The target was chloroplastic outer envelope pore protein 21B from Brassicaceae: METSLRYATNSRSLKIHAKEKFPVNSKTRLQLHGELDTGAGVPSYFCAMIRHFFHEASTSLGVGLHYDKREKLRCLVRGKKKFPVITDEVVTFNIKGRCDFDQDFVQRNAKGAAEFDWNIWKFQKDQDVRLRIGYEMFEKVPYLQIRENNWTFNTNLKGKWNVRFDL

The starting nanobody, numbered sequentially along its chain, was: DVQLVESGGGLVQPGGSLRLSCAASESYFKYYLWAWYRQGPGEQRELVAVIRSKGTAIYADSVKGRFTISRDNAKNMVYLLMSNLRPEDTAVYYCNRRRDEPWGQGTQVTVSS

Predicted complex (target, then binder):
Amino acid sequence: METSLRYATNSRSLKIHAKEKFPVNSKTRLQLHGELDTGAGVPSYFCAMIRHFFHEASTSLGVGLHYDKREKLRCLVRGKKKFPVITDEVVTFNIKGRCDFDQDFVQRNAKGAAEFDWNIWKFQKDQDVRLRIGYEMFEKVPYLQIRENNWTFNTNLKGKWNVRFDL
Amino acid sequence: DVQLVESGGGLVQPGGSLRLSCAASESYFKYYLWAWYRQGPGEQRELVAVIRSKGTAIYADSVKGRFTISRDNAKNMVYLLMSNLRPEDTAVYYCNRRRDEPWGQGTQVTVSS
């Protein structure tokens, strides 16, 4: 089980996130994840997703169900593809997308992004740093991520940010 | 995400040798670095060895001179040859590209007399 602590400007409360991955076969995984809002003491959401990996194309597609009290049950579809630009993941290019559908299968949300990752890994110090610069095409907003080992900071040019610490 | 299958672990006496294997399902395998990590009981996962796309290997100080990492780009395989094993090398061994990628099941190595 993978767990993390999360804080974001929109919630202003500490959240505990948990994720578990169950391999179905070499190319398919069941993912379960959810989040607890420590300020309110209630679950924020639960998500179950099946992801299929087209490893020879460095591509994944996922379908799943997302539940929370405000918007109830939603179906989601997402995909991601990674391109090595400079070897050893020094620079990579990623494209990703996601669509959410309500219980009547009407599309309620869509996201699409392209991003570059610049990675520095100092093996003797066991220090792993990532700088990510991306653009989300539906909201038309650039975003930035800085990761150092267990810490991840995300921000966009519209003043929203979040911090994650992987336990 | 990459699908990783580690194998080759087992029970061995101190001073013995084992060869670990990792099969990685990845079309860009030859363009990536690959690494071995290990995790002992109640401990955090630690980096053991790295092999870069050009074939350069880097080792943790605790295993330098005893372990050899290698890769086979034609077979999408990463290997760890462990020699002169000590009881403190007992751990579950994992391969991966980076620590924030999905992990495989790992392979148990136990060094005990």
């Amino acid at each position: 089980m993978e767990t993390s602590l999360r804080y974001a400007t929109n919630s202003r409360s500490l959240k505990i996130h948990a994720k578990e991955k169950f391999p179905v076969n070499s190319k398919t995984r069941l993912q379960l994840h959810g989040e607890l809002d420590t300020g309110a003491g209630v679950p924020s959401y639960f998500c179950a997703m099946i992801r299929h990996f087209f490893h020879e194309a460095s591509t994944s597609l996922g379908v799943g169900l997302h539940y929370d009290k405000r918007e109830k049950l939603r179906c989601l579809v997402r995909g991601k593809k990674k391109f090595p630009v400079i070897t050893d993941e020094v620079v990579t290019f990623n494209i990703k997308g996601r669509c959410d559908f309500d219980q009547d299968f009407v599309q309620r949300n869509a996201k699409g992004a392209a991003e570059f990752d610049w990675n520095i890994w100092k093996f003797q110090k066991d220090q792993d740093v990532r700088l990510r610069i991306g653009y989300e095409m539906f909201e038309k907003v650039p975003y930035l991520q800085i990761r150092e080992n267990n810490w991840t900071f995300n921000t966009n040019l519209k003043g929203k940010w979040n911090v994650r610490f992987d336990l | 995400d990459v699908q990783l299958v580690e194998s080759g672990g087992g029970l061995v006496q101190p001073g013995g040798s084992l060869r670990l294997s990792c099969a990685a399902s990845e079309s860009y395998f030859k363009y990536y670095l690959w690494a071995w990590y290990r995790q002992g009981p109640g401990e955090q996962r630690e980096l053991v060895a790295v092999i870069r796309s050009k074939g350069t290997a880097i080792y943790a100080d605790s295993v330098k001179g005893r372990f050899t990492i290698s890769r086979d780009n034609a077979k999408n395989m990463v290997y760890l040859l462990m020699s002169n094993l000590r009881p403190e090398d007992t751990a579950v061994y994992y391969c991966n590209r980076r620590r924030d990628e999905p992990w495989g099941q790992g392979t148990q190595v136990t060094v005990s007399s």

All structures and binding effects described here were computed rather than measured.

## Mutant 1: L33P

Binder L33, in CDR1, lay against target D88 and W121 and hydrogen-bonded to D88 through its backbone. The L33P mutant was predicted to bind far more weakly than the starting design, which remained the reference, or best design so far. No reliable complex emerged, but proline lacks an amide hydrogen and may have broken the backbone bond.

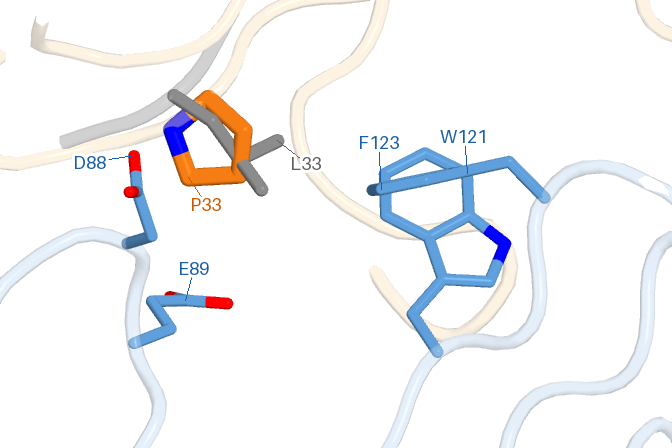
L33P near target D88, E89, W121 and F123, with the old side chain gray, the new one orange and target residues blue. In every panel, a dashed line is a polar contact in that particular model; the text counts only contacts that most of the models share.

## Mutant 2: Y28F and S53A

Binder Y28 rested on target S58 and P84, while binder S53 hydrogen-bonded to target D88. Introducing Y28F and S53A loosened predicted binding and left the binder's placement uncertain. Each swap removed a hydroxyl, and either loss could have been responsible.

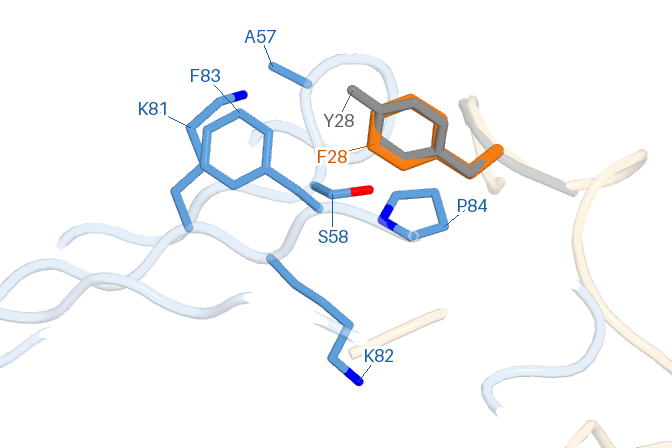
Y28F near target S58, K82 and P84.

## Mutant 3: S53D

Binder S53, in CDR2, held target D88 through both backbone and side chain. S53D was predicted to lower affinity sharply. The complex could not be modelled dependably, but replacing a hydrogen-bond donor with a carboxylate probably repelled D88.

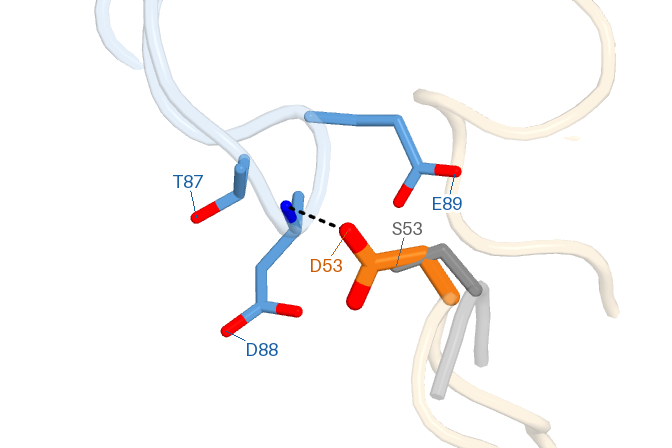
S53D beside target T87, D88 and E89.

## Mutant 4: R97S

Binder R97, in CDR3, leaned on target E89, close to the like charge of target K82. With R97S swapped in, the nanobody ended up a much weaker predicted binder, with no trustworthy placement. Arginine's reach and charge near E89 may have outweighed any repulsion from K82.

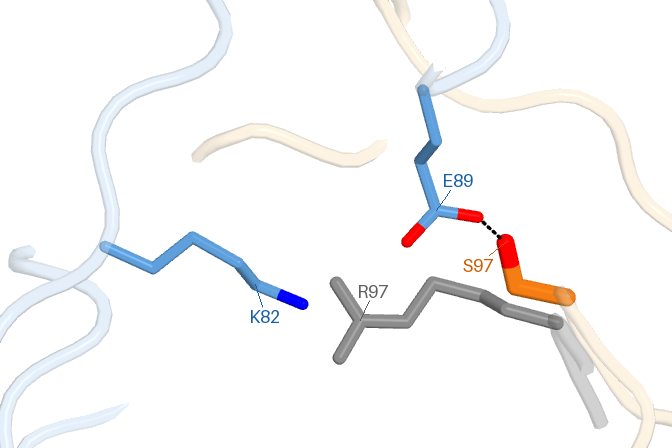
R97S with target K82 and E89.

## Mutant 5: E26L

Binder E26, in CDR1, hydrogen-bonded to target S58. In predicted binding, E26L was a step backward from the reference. Leucine only grazed target H55, and binder Q3 lost its contact with that histidine. The missing hydrogen bond was the likely cost.

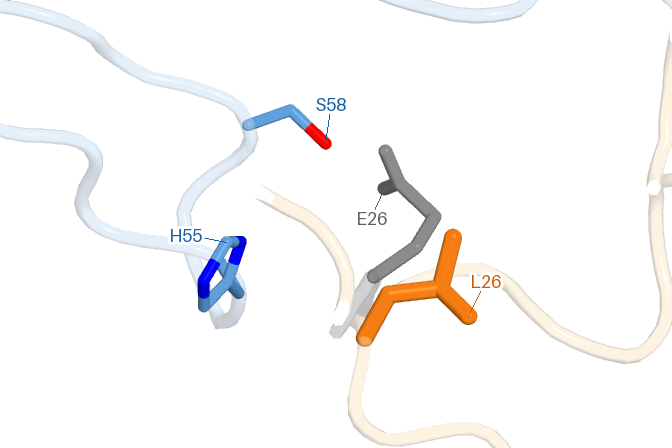
E26L near target H55 and S58.

## Mutant 6: L33F

L33F put an aromatic ring where the binder's leucine met target D88 and W121. The mutant was expected to bind far more weakly than the reference. No credible arrangement was found, so crowding by the rigid ring remained only a plausible explanation.

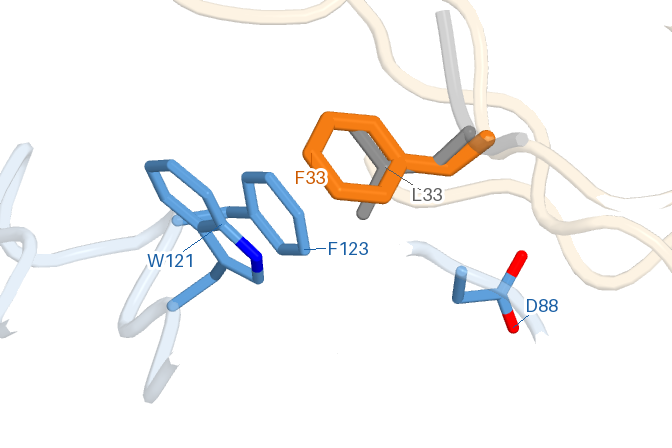
L33F among target D88, W121 and F123.

## Mutant 7: S27N

Binder S27, in CDR1, touched target E56 and hydrogen-bonded to its backbone. Introducing S27N left predicted binding steady, and serine was retained. Asparagine kept both interactions and added a bond between the two backbones, apparently for little net benefit.

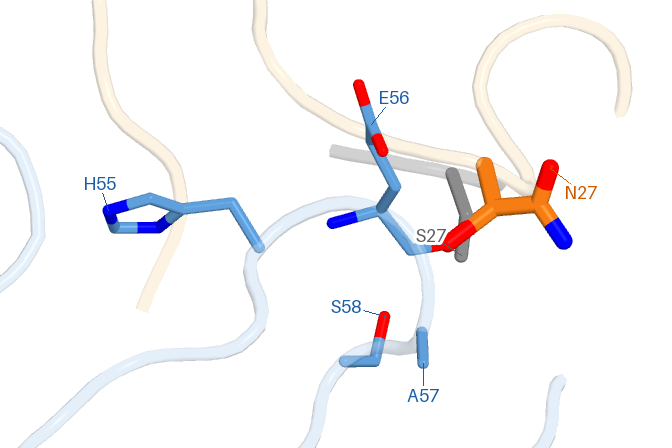
S27N alongside target H55, E56, A57 and S58.

## Mutant 8: L33R and R97W

L33R and R97W replaced the binder's leucine against target D88 and W121 and its arginine against target E89. The pair was computed to be affinity-lowering. With the geometry unresolved, no contact explained the loss, and neither swap could be singled out.

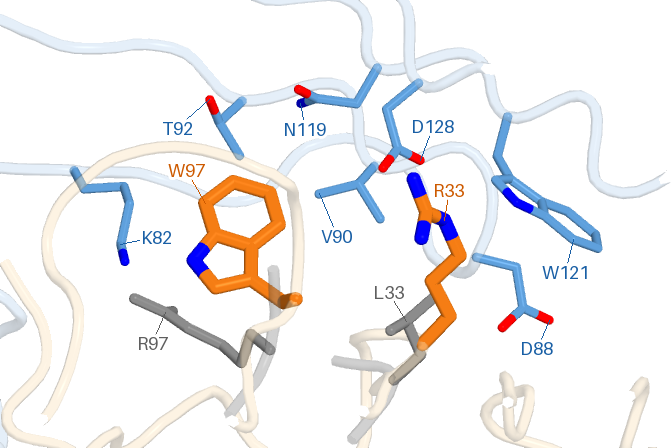
L33R and R97W near target K82, D88, N119 and W121.

## Mutant 9: L33Q and I58E

L33Q placed an amide beside target D88 and W121, while I58E replaced a CDR2 isoleucine resting on target F123. With both swapped in, the nanobody ended up a stronger predicted binder and became the reference.

Binder Q33 preserved leucine's contacts and added a hydrogen bond to target E89. Binder E58 still lay against F123, and binder R52 gained contact with D88. A slender, neutral donor plausibly suited this acidic loop, although the two swaps were never separated.

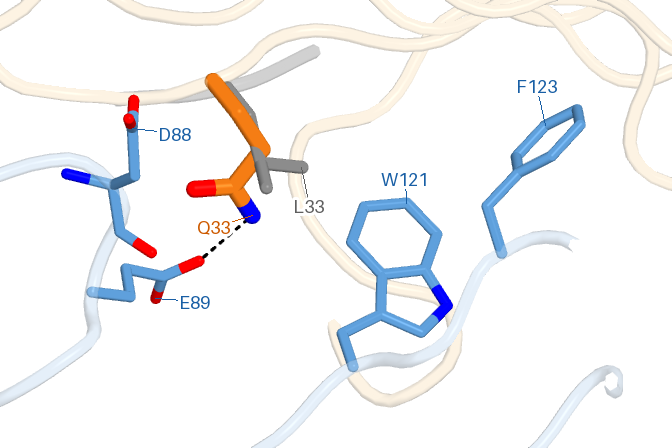
L33Q with target D88, E89, W121 and F123.

## Mutant 10: Y59F

Binder Y59 only brushed target F123 and Q124. For predicted binding, Y59F was neither a gain nor a loss, and it was not kept. Phenylalanine still skimmed F123, while binder D1 lost its backbone bond to target H55. The hydroxyl seemed dispensable at this edge.

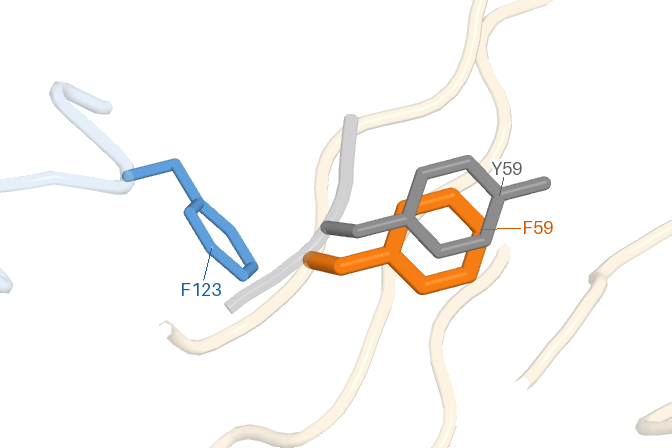
Y59F near target F123.

## Mutant 11: E101I

Binder E101, in CDR3, formed a salt bridge with target K82 but also sat near target E89. The E101I mutant was predicted to bind on par with the reference and was not adopted. Isoleucine made no lasting contact, though binder S27 gained hydrogen bonds to target H55 and S58, and binder A35 met target W121. These gains and relief from E89 repulsion may have offset the lost bridge.

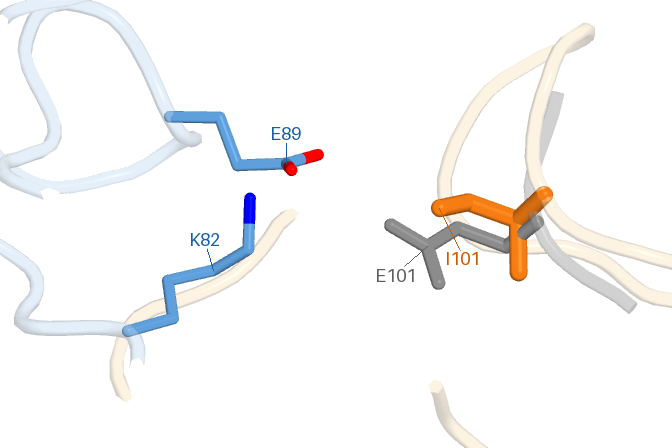
E101I near target K82 and E89.

## Mutant 12: R98Y and D100W

Binder R98 touched target E89 and N119 and paired with target D128. Binder D100, also near D128, paired with target R130. Introducing R98Y and D100W left computed binding about level, so the reference stood.

The nanobody shifted, setting Y98 against target W121 and W100 against target H55 and S58, while its D1, Q3 and S25 lost contacts with H55. One set of interactions had apparently been traded for a comparable one.

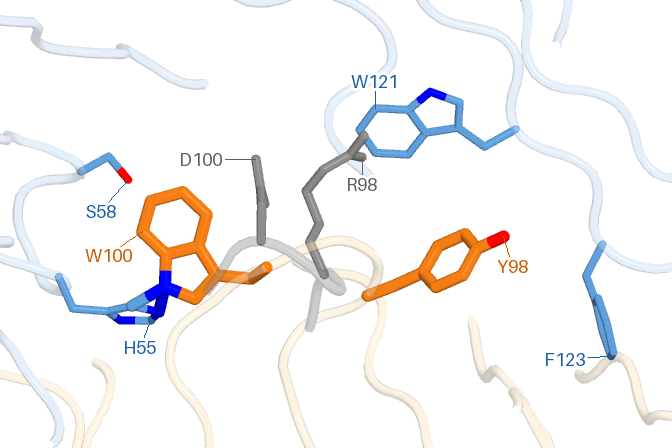
R98Y and D100W near target H55, S58 and W121, with the old binder superimposed on the new placement.

## Mutant 13: E26M

E26M removed the binder carboxylate that hydrogen-bonded to target S58. The swap was predicted to be strongly affinity-lowering. Methionine scarcely reached target H55, binder D1 lost its bond to H55, and binder Y37 parted from target W121. As with leucine, a nonpolar chain seemed unable to replace the polar link.

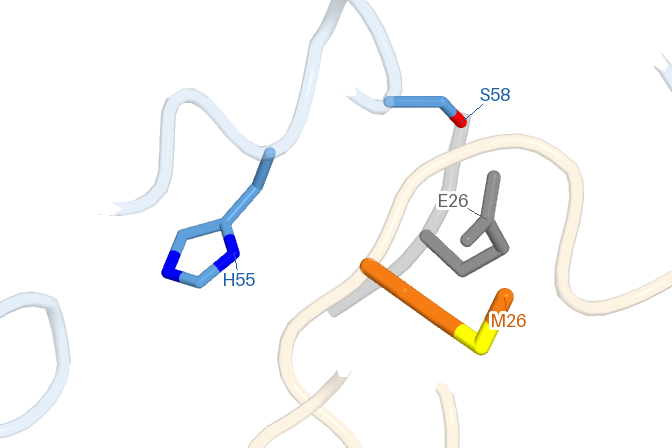
E26M near target H55 and S58.

## Mutant 14: D100H

Binder D100 formed a salt bridge with target R130 while lying near the like charge of target D128. Swapping in D100H produced a stronger predicted binder, which became the reference.

Histidine nestled against target D128 and R147, hydrogen-bonding to both and to the backbone of target N149. Binder R98 gained a salt bridge with target E89, though it also approached the positive R147. A ring able to donate and accept hydrogen bonds probably suited this patch of mixed charge better than an acid did.

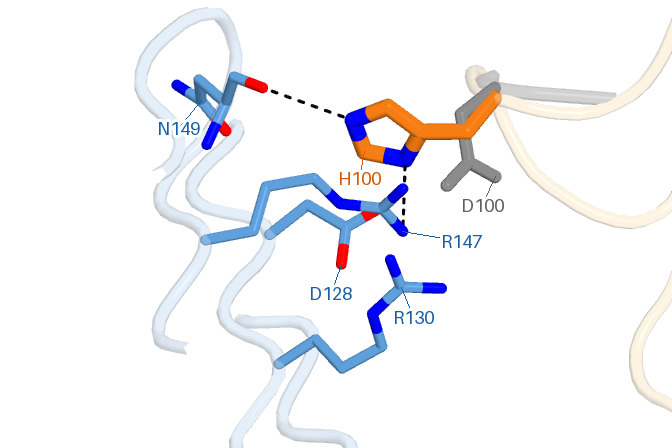
D100H among target D128, R130, R147 and N149.

## Mutant 15: R52Y

Binder R52, in CDR2, lay against target D88. In modelled binding, R52Y was a large step backward. Tyrosine still touched D88, and binder Q33 gained a bond to that residue's backbone. However, binder Q33 and R98 lost their polar links to target E89, and binder H100 no longer pressed on target D128. Arginine may have supported this network by complementing the acidic loop.

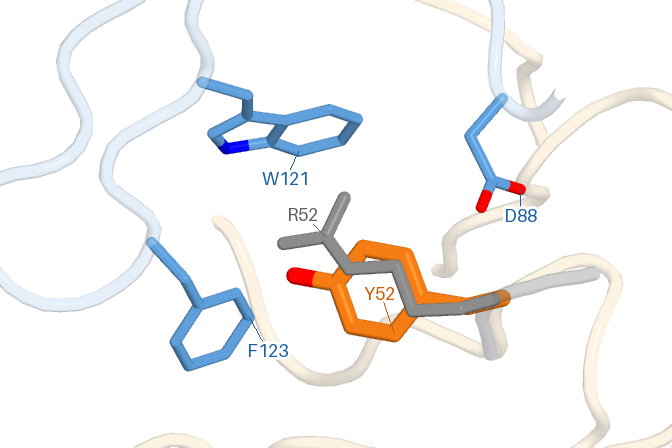
R52Y near target D88, W121 and F123.

## Mutant 16: Y31M

Binder Y31, in CDR1, rested on target T87 and shared a main-chain hydrogen bond with target D88. The Y31M mutant was expected to bind much like the reference and was not carried forward. Methionine kept both contacts and reached target P84, suggesting that the ring was unnecessary.

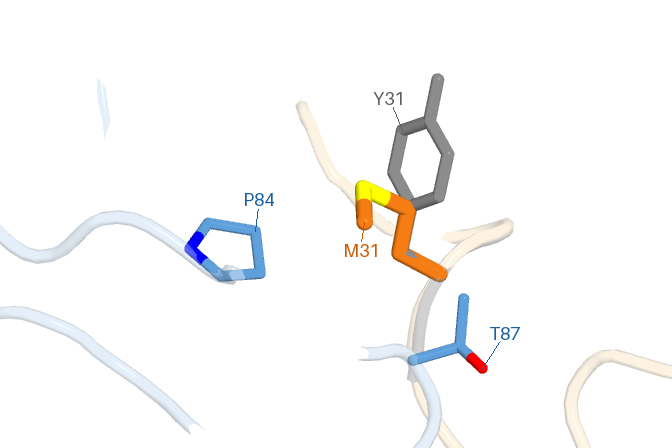
Y31M beside target P84 and T87.

## Mutant 17: S27G

S27G removed the side chain of the binder serine that touched target E56 and bonded to its backbone. Introducing it tightened predicted binding, and the mutant became the reference. Glycine formed a main-chain hydrogen bond with target H55. Binder R99 gained a bond to the backbone of target D126, while binder R97 lost a salt bridge with target E89. Glycine's flexibility may have let CDR1 settle in a way that serine and asparagine did not favor.

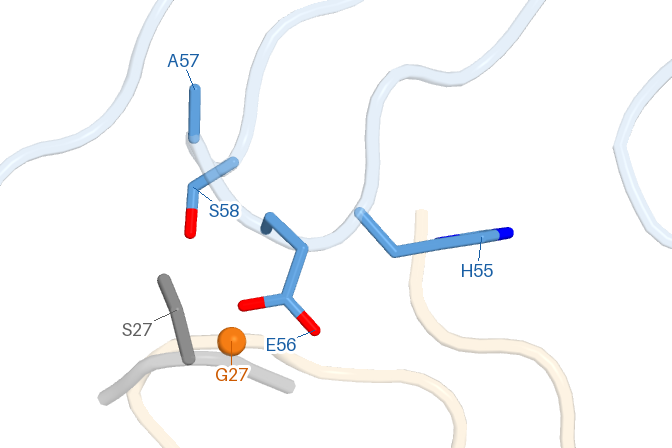
S27G alongside target H55, E56, A57 and S58.

## Mutant 18: W34M and A35S

Binder W34 had no persistent target contact, and binder A35 lay just within reach of target W121. Together, W34M and A35S were predicted to lower affinity. Neither new residue gained a contact, while binder D1 lost its salt bridge with target R51 and binder R97 left target E89. Altered packing inside the nanobody was a possible cause.

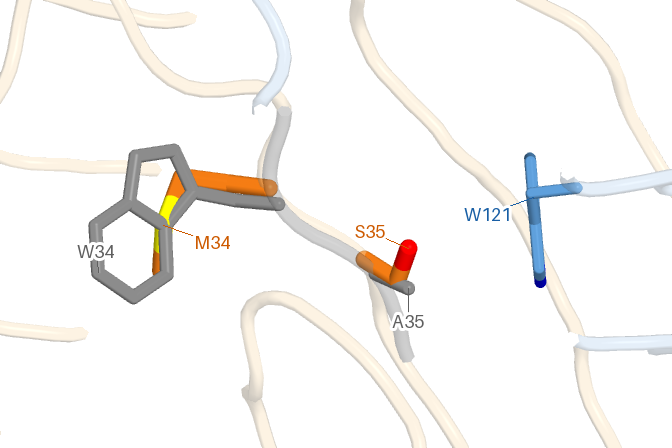
W34M and A35S near target W121.

## What the predictions favored

The best design carried S27G, L33Q, I58E and D100H and was predicted to bind far better than the start: DVQLVESGGGLVQPGGSLRLSCAASEGYFKYYQWAWYRQGPGEQRELVAVIRSKGTAEYADSVKGRFTISRDNAKNMVYLLMSNLRPEDTAVYYCNRRRHEPWGQGTQVTVSS

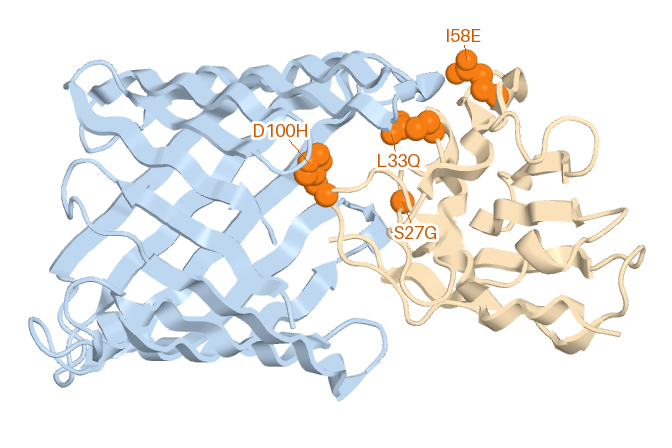
The final complex, with the target pale blue, the binder pale orange and the changed side chains as orange spheres.

The predictions favored hydrogen-bond donors and positive charge around the target's acidic D88 and E89: serine at binder position 53, arginine at 52 and 97, and glutamine at 33, tested only alongside glutamate at 58. Nearby, binder L47 and V50 gave target W121 and F123 hydrophobic partners, though neither was varied. Along target H55 to S58, the preference was for a hydrogen-bond acceptor at binder 26 and glycine at 27. Between target D128 and R147, it was for histidine at binder 100.

Binder positions 31, 59 and 101 tolerated the swaps tried. The binder changes to avoid, by prediction, were proline or phenylalanine at 33, an acid at 53, nonpolar chains at 26, loss of arginine at 52 or 97, and the paired swaps at 28 and 53 or at 34 and 35.